How do you grip a surface where greasy side chains sit right beside charged ones? This site on Mini-ribonuclease 3 from Bacillota mixes hydrophobic patches with acidic and basic residues across several helices, next to a largely polar loop. Covering it means displacing water, which is costly unless the buried polar groups find new partners.

The target sequence: MRFTDKEAHPNELSPLNLAFIGDCIYEMLVRETLVLDANRPVNDLHKESVKFVSAKAQTLAYDKIKDVLTEQETAVYKRGRNAKVGHNPKSASQGEYHIATGVEALFGYLYLTEQDDRIKELFGIITE

The starting design, a 74-residue minibinder: SDNYFKLLAYANYKTSFYFFIKDHGIKFDYSIDLISDEFFDFLNDLAEKFKDDEDAFDVVQLLMRRYDFLKNIL

Predicted starting complex, target first:
């Protein structure tokens, strides 16, 4: 399902634009999971959400799903992972930064292609 | 439209930053544009300051990734 009616051509979008959308989709999934699990103060929700949306956490997420990705999904992930970033943190792990971008590009792609059941399946594996 | 995701992404970015500086008692000039080069230099300084605090460092890294996404779109 899409929140807007505009036709999407995700293979024509840059991988960073896919990751931009995917970051929002992934955060929404995490926030929904945390809120429906327990009623919490907002500051605690922010702290808990970082444990799922950080570059380290998304690297671990990729390790959980990598073997069940289709060939197309792997290609989208690699486009995001291999994308040239404009601003690299001086003290961050470059590998984890790129893997996280790949995971977010994948989720952006799945959203734009309305693969809701696949999003649920992959996120369910990540959060097991 | 694309405006919904831009608004959501920026709101998440700003809220995460404001909670972080509140939690750590960090003084910040709220007139600074959060997508400026000056702000990214500040984020790098925070990453160095908190490099031994895994939880804080993870937040700063998340902010840096979101800065890059917003900078590429805006």
């Amino acid at each position: 399902m899409r929140f807007t009616d505009k036709e999407a051509h995700p293979n024509e979008l840059s991988p960073l634009n896919l990751a931009f959308i995917g970051d929002c989709i992934y955060e929404m999934l995490v926030r929904e999971t945390l809120v429906l699990d327990a009623n919490r103060p907002v500051n605690d929700l922010h702290k808990e959400s970082v444990k799922f949306v950080s570059a380290k956490a998304q690297t671990l997420a990729y390790d959980k799903i990598k073997d069940v990705l289709t060939e197309q999904e792997t290609a989208v992930y690699k486009r995001g992972r291999n994308a040239k970033v404009g601003h690299n943190p001086k003290s961050a792990s470059q590998g984890e930064y790129h893997i996280a971008t790949g995971v977010e590009a994948l989720f952006g792609y799945l959203y734009l292609t309305e693969q809701d059941d696949r999003i649920k399946e992959l996120f369910g594996i990540i959060t097991e | 439209s694309d405006n919904y995701f831009k608004l959501l992404a920026y709101a998440n970015y700003k809220t995460s930053f404001y909670f972080f500086i509140k939690d750590h008692g960090i003084k910040f000039d709220y007139s600074i544009d959060l997508i400026s080069d000056e702000f990214f230099d500040f984020l790098n300084d925070l990453a160095e300051k908190f490099k031994d605090d895994e939880d804080a460092f993870d937040v700063v890294q998340l902010l840096m990734r979101r800065y890059d996404f917003l900078k590429n779109i805006l």

Every structure and binding outcome here is computed, not measured. Each mutant is made from the best design so far, called the parent, and compared with it.

Q: Binder residues Tyr67, Asp68 and Lys71 all touch His87 in the target's loop. What do Y67F, D68N and K71R do?

A: The mutant ties with the parent in silico and is set aside. Phe67 loses steady contact, while Asn68 hydrogen-bonds to target Tyr97 and the His87 backbone, and Arg71 to His87. Gains and losses may cancel.

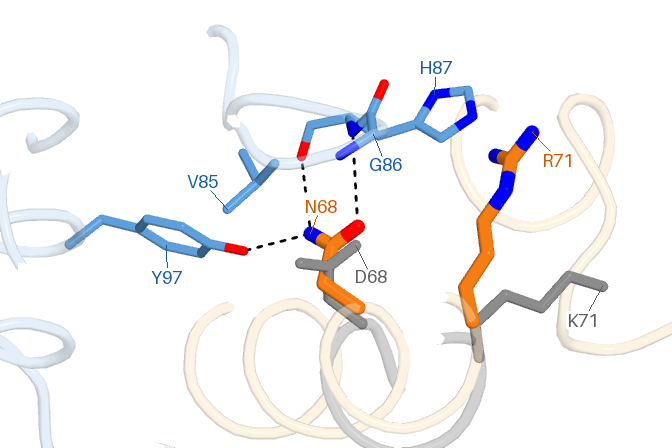
D68N and K71R near target His87 and Tyr97, with old side chains gray, new ones orange and target residues blue. In every panel, a dashed line is a polar contact in that particular model; the description keeps to bonds found in a majority of the models.

Q: Binder Thr15 rests on target His46, Ser16 grazes it, and Phe57 lies against target Ser91. How about T15S, S16Y and F57Y?

A: This mutant outperforms the parent in silico and replaces it. Tyr16 reaches target His46 and Val50 and hydrogen-bonds to Glu27 and Ser49. Ser15 bonds to target His46, and Tyr57 to Ser91. Filling the space at position 16 plausibly helps, though the three edits share the credit.

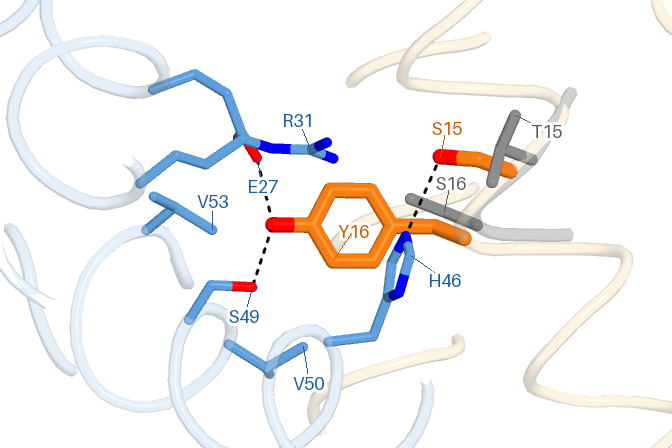
S16Y and T15S near target Glu27, His46, Ser49 and Val50.

Q: Binder Phe19 covers target Val42, Asn43 and His46. What happens with F19K?

A: In silico it is a draw, so the parent stays. Lys19 still meets target Asn43 and His46, its long carbon chain perhaps standing in for the ring.

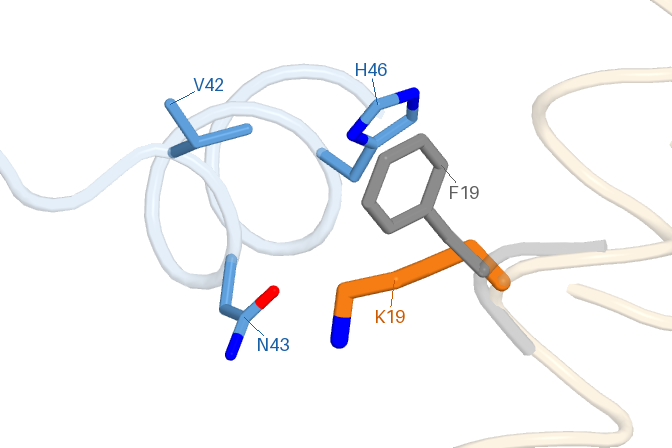
F19K beside target Val42, Asn43 and His46.

Q: Binder Asp68 hydrogen-bonds to target His87 and Tyr97, and Ile73 touches target Phe20. What comes of D68N with I73V?

A: The pair outperforms in silico and is carried forward. Both residues keep those partners, while binder Asn44 and Arg65 gain hydrogen bonds to the target backbone. The local contacts do not explain the improvement.

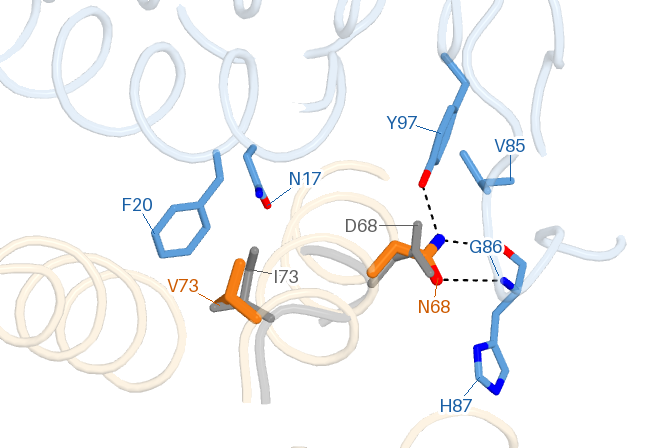
D68N and I73V with target Phe20, His87 and Tyr97.

Q: Binder Phe5 nestles among target Ile21, Cys24, Ile25 and Tyr111, while Glu48 has no lasting contact. How do F5E and E48S fare?

A: They underperform badly in silico and are dropped. No reliable binding pose emerges. A charge in that hydrophobic patch is the likelier culprit, though it is not tested alone.

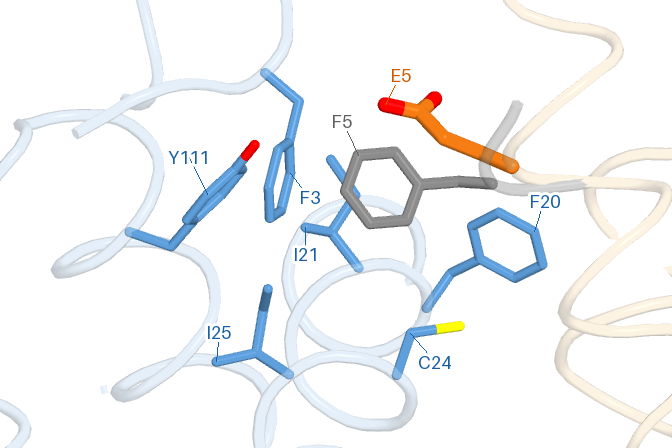
F5E with target Ile21, Cys24, Ile25 and Tyr111.

Q: Binder Leu62 touches target Val53, and Asn72 meets target Leu16 and Asn17. What about L62I and N72S?

A: The result is level in silico, and the parent remains. Ile62 spreads over target Val50, Val53 and Ser54, and Ser72 keeps both partners. Extra contacts need not improve a design.

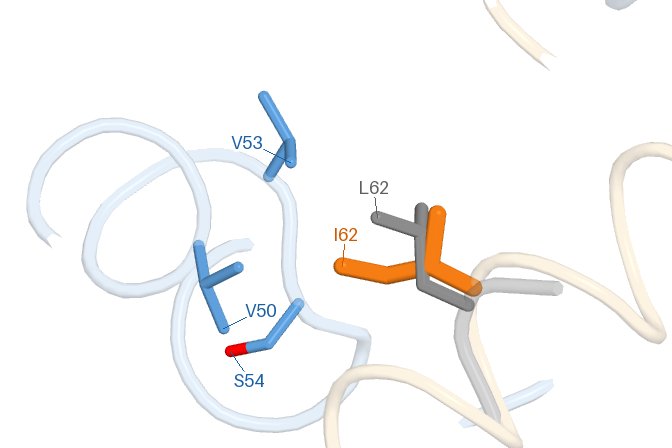
L62I against target Val50, Val53 and Ser54.

Q: Binder Asp23 pairs with target Lys47, Leu62 touches Val53, and Phe69 lies on target Ala19, Phe20, Asp23 and Glu104. What follows from D23F, L62F and F69D?

A: The mutant underperforms by a wide margin in silico and is discarded. Phe62 still packs, but the Lys47 salt bridge is gone, and Asp69 sits near the target's acidic Asp23 and Glu104. Repulsion probably contributes.

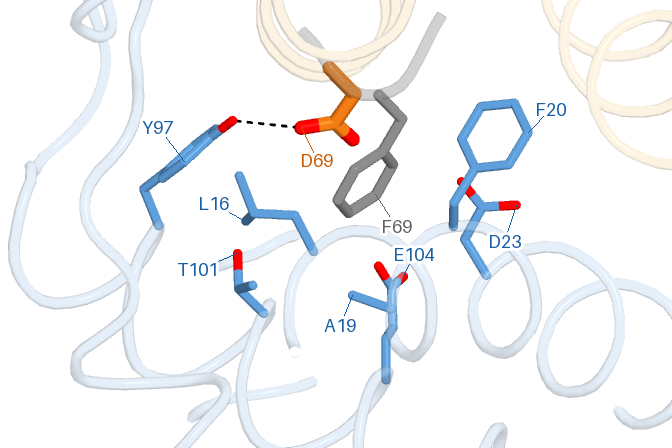
F69D among target Phe20, Asp23, Tyr97 and Glu104.

Q: What does L62G do to the binder, whose Leu62 leans on target Val53?

A: It underperforms in silico, so leucine stays. Gly62 makes no steady contact, and glycine's flexibility may also weaken the helix.

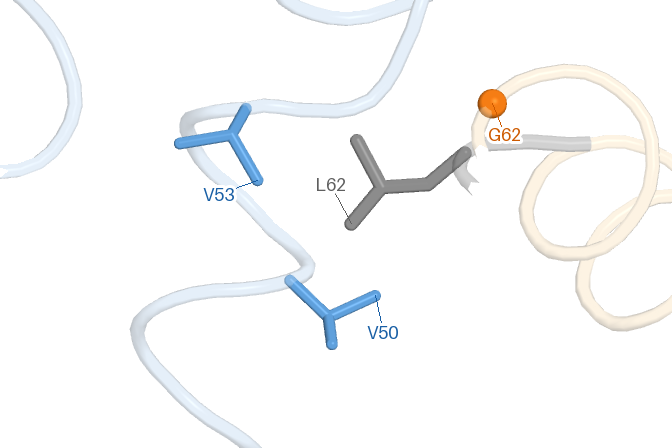
L62G near target Val50 and Val53.

Q: Binder Phe69 sits between target Ala19, Phe20, Asp23 and Glu104. What if F69Y adds a hydroxyl?

A: Tyrosine outperforms phenylalanine in silico, giving a new parent. The ring keeps its seat, adds contact with target Leu16 and Thr101, and hydrogen-bonds to Glu104. It seems to suit both the greasy and the acidic side of this pocket.

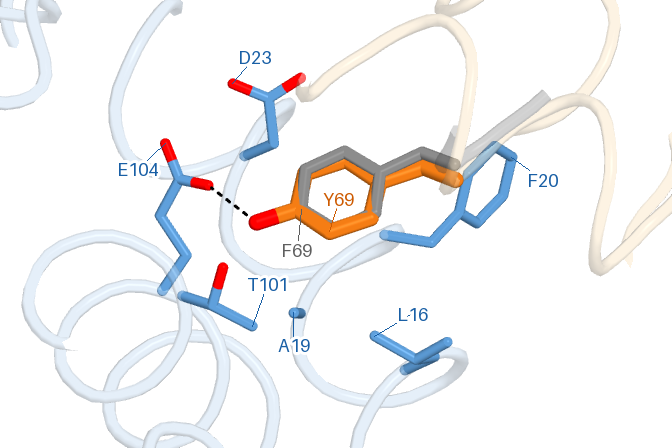
F69Y with target Leu16, Phe20, Thr101 and Glu104.

Q: Binder Tyr16 spans target Glu27, His46 and Val50, while Arg65 bonds to target Val53, Gln58 and Glu104. How do Y16H and R65P compare?

A: They underperform heavily in silico, and neither is kept. His16 retains only target Glu27, and Pro65 only Tyr97. Besides losing a salt bridge, proline probably distorts the binder's third helix.

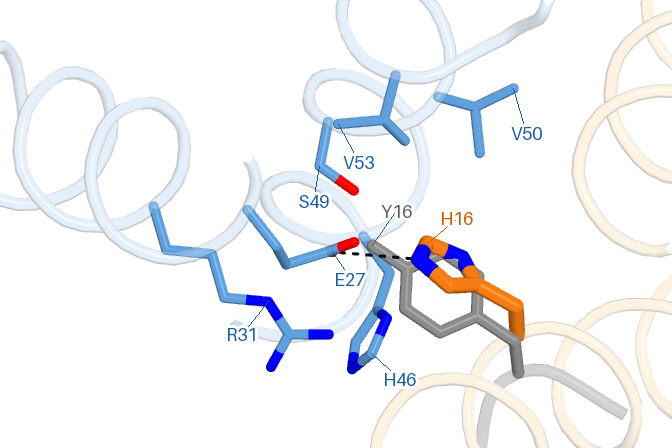
Y16H near target Glu27, His46 and Val50.

Q: Binder Asp2 has no steady partner, Ala9 touches target Phe20, and Arg66 forms salt bridges with target Asp23 and Glu27. What do D2A, A9V and R66M bring?

A: In silico the trio underperforms, leaving the parent in place. Ala2 stays free and Val9 still meets Phe20, but Met66 only brushes target Asp23. The lost salt bridges are the likeliest cause.

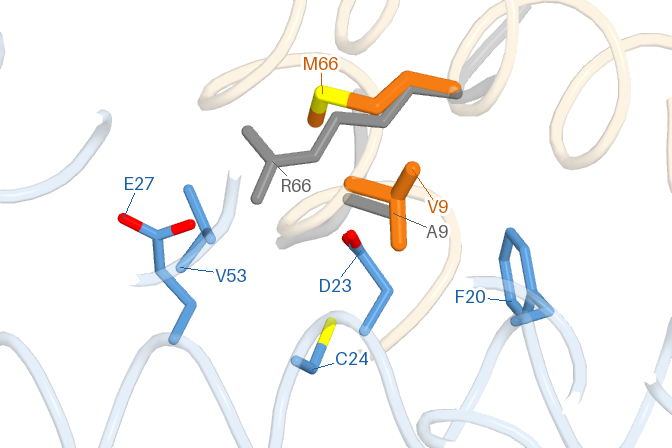
A9V and R66M with target Phe20, Asp23 and Glu27.

Q: Binder Leu8, Tyr16 and Lys71 contact target Cys24, Glu27 and His87, respectively. What happens with L8V, Y16D and K71N?

A: This mutant greatly underperforms in silico and is dropped. Val8 loses contact and Asn71 nearly does. Asp16 bonds to target His46 but puts negative charge beside Glu27, so repulsion may compound the lost packing.

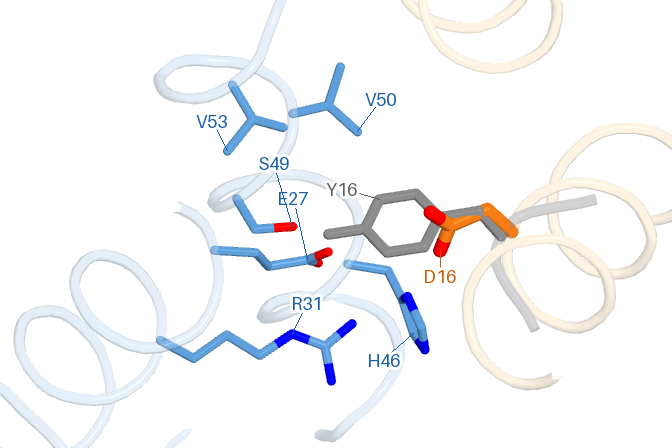
Y16D near target Glu27 and His46.

Q: Binder Phe5 touches target Phe20, Ile21, Cys24, Ile25 and Tyr111. How does F5I fare?

A: Isoleucine underperforms in silico and is not kept. Of those partners it reaches only Phe20, suggesting that the patch needs size and shape as well as hydrophobicity.

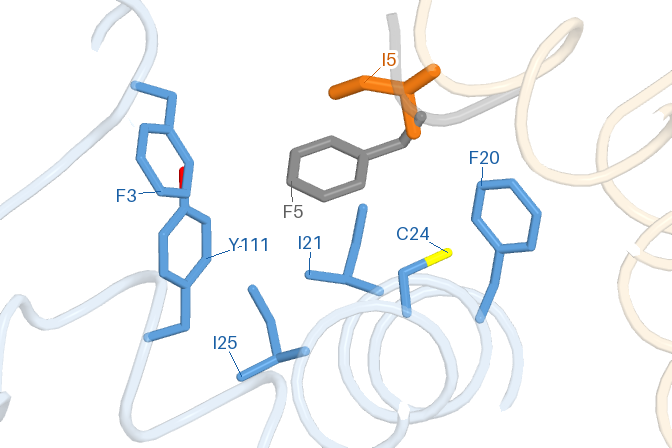
F5I with target Phe20, Ile21, Cys24 and Tyr111.

Q: Binder Asn12 skims target Glu27 and Arg31, and Asn44 bonds to the backbone of target Lys90. What about N12Y and N44E?

A: Together they outperform in silico, and the mutant becomes the parent. Tyr12 lies across target Cys24, Glu27 and Arg31. Glu44 keeps the backbone bond, touches target Pro89 and hydrogen-bonds to Ser91. Either longer side chain could be helping.

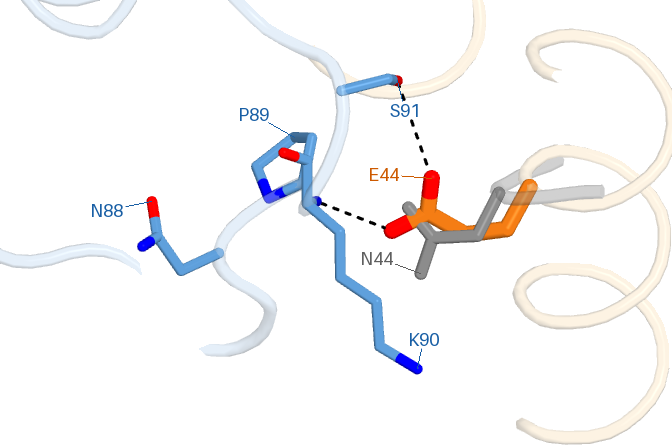
N44E beside target Pro89, Lys90 and Ser91.

Q: Binder Phe5 fills the patch around target Ile21, and Phe40 rests on target His87 and Pro89. What do F5V and F40I do?

A: They underperform severely in silico and are discarded. Val5 has no steady contact, Ile40 keeps only His87, and binder Tyr4, Leu8 and Ala9 lose their packing. Phe5 may hold that end of the first helix in place.

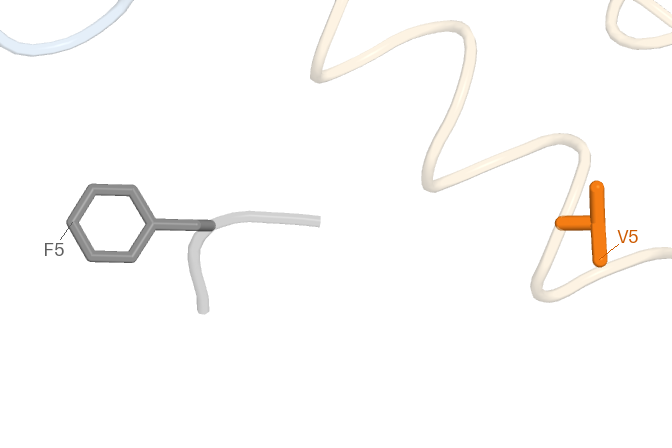
F5V, with the old binder laid onto the new pose and no target residue close enough to draw.

Q: Binder Tyr69 hydrogen-bonds to target Glu104. What does reverting it with Y69F do in this parent?

A: The reversion underperforms in silico, so tyrosine stays. Phe69 occupies the same pocket without the hydrogen bond, which again points to the hydroxyl.

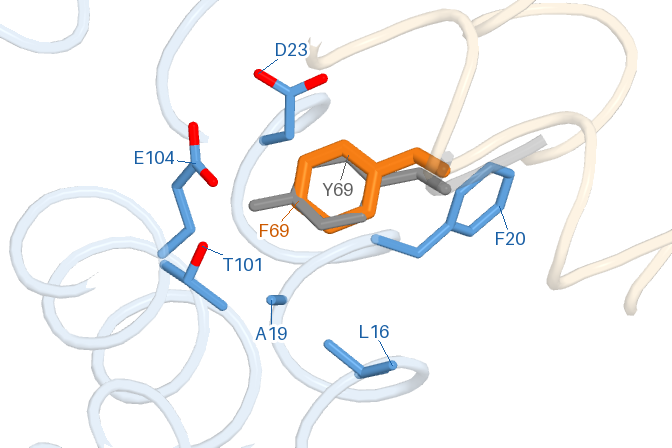
Y69F among target Ala19, Phe20, Asp23 and Glu104.

Q: Binder Ala9 and Tyr69 both touch target Phe20. What if A9F accompanies Y69F?

A: The parent far outperforms this mutant in silico and remains. Phe9 reaches target Phe20, Asp23 and Cys24, but binder Phe5 loses Phe20, and position 69 loses its hydrogen bond. The larger setback than with Y69F alone suggests crowding at position 9.

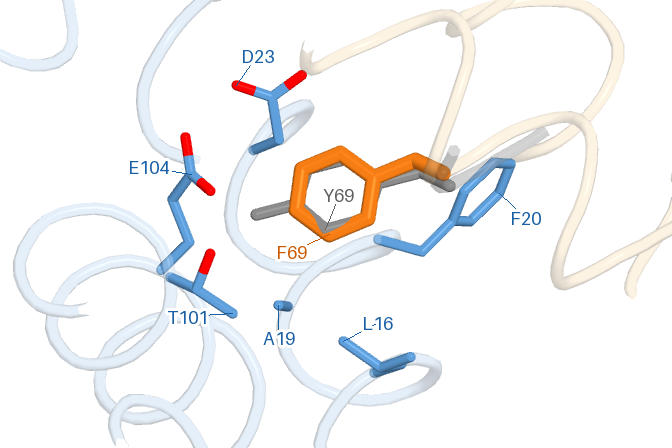
Y69F with target Phe20, Thr101 and Glu104.

Q: Binder Tyr57 hydrogen-bonds to target Ser91, Asn68 to His87 and Tyr97, and Tyr69 to Glu104. How do Y57F, N68E and Y69F fare?

A: The combination underperforms in silico and is set aside. Both rings pack without hydrogen bonds, and Glu68 bonds to the target's His87 side chain but loses its backbone and Tyr97. Y69F alone could account for the decline.

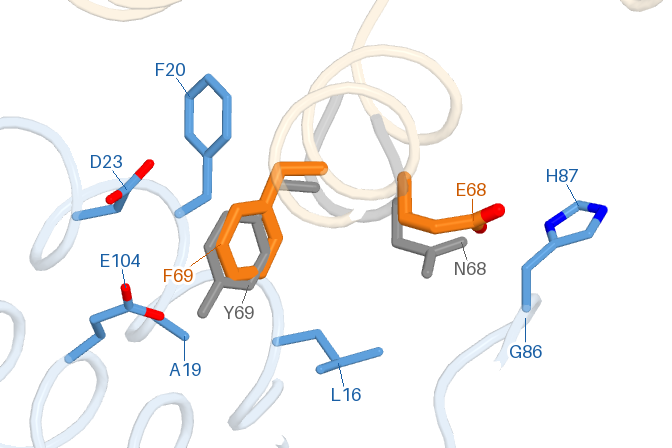
Y69F and N68E near target Phe20, His87 and Glu104.

Q: Binder Glu54 forms a salt bridge with target Lys56, and Arg65 with target Glu104. What comes of E54Q and R65E?

A: The mutant underperforms drastically in silico and is dropped. The model finds no convincing placement for it. Both charge pairs are removed, and Glu65 would probably repel Glu104.

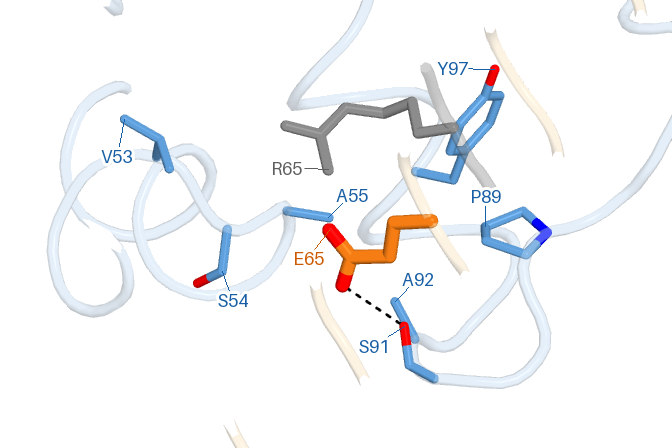
R65E with target Val53, Ala55 and Tyr97.

The best design carries N12Y, T15S, S16Y, N44E, F57Y, D68N, F69Y and I73V, and it far outperforms the start in silico.

Its sequence: SDNYFKLLAYAYYKSYFYFFIKDHGIKFDYSIDLISDEFFDFLEDLAEKFKDDEDAYDVVQLLMRRYNYLKNVL

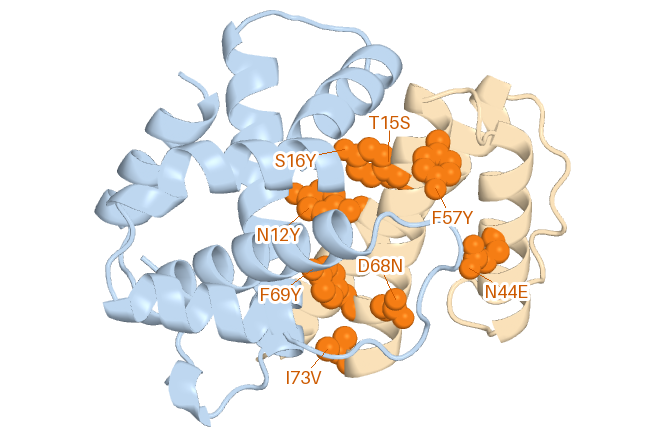
The final complex, with the target pale blue, the binder pale orange and side chains that differ from the start as orange spheres.

On the binder's first helix, the predictions favor phenylalanine at position 5 for the hydrophobic patch, a small residue at 9, and tyrosines at 12 and 16 for the mixed surface around target Glu27. On the third helix, they favor a hydrophobic side chain such as leucine or isoleucine at 62, arginines at 65 and 66 facing the target's acids, and tyrosine at 69 to pack while bonding to target Glu104. Binder Glu44, Tyr57 and Asn68 supply hydrogen bonds to the backbone of the target's loop. Single edits support the choices at 5, 62 and 69, while the rest are inferred from combined edits and modelled contacts.

The predictions disfavor shrinking Phe5, crowding position 9, putting glycine or proline into the third helix, and placing acidic residues at 5, 16, 65 or 69. Above all, they favor side chains that cover this target's greasy surface while giving its acids a partner.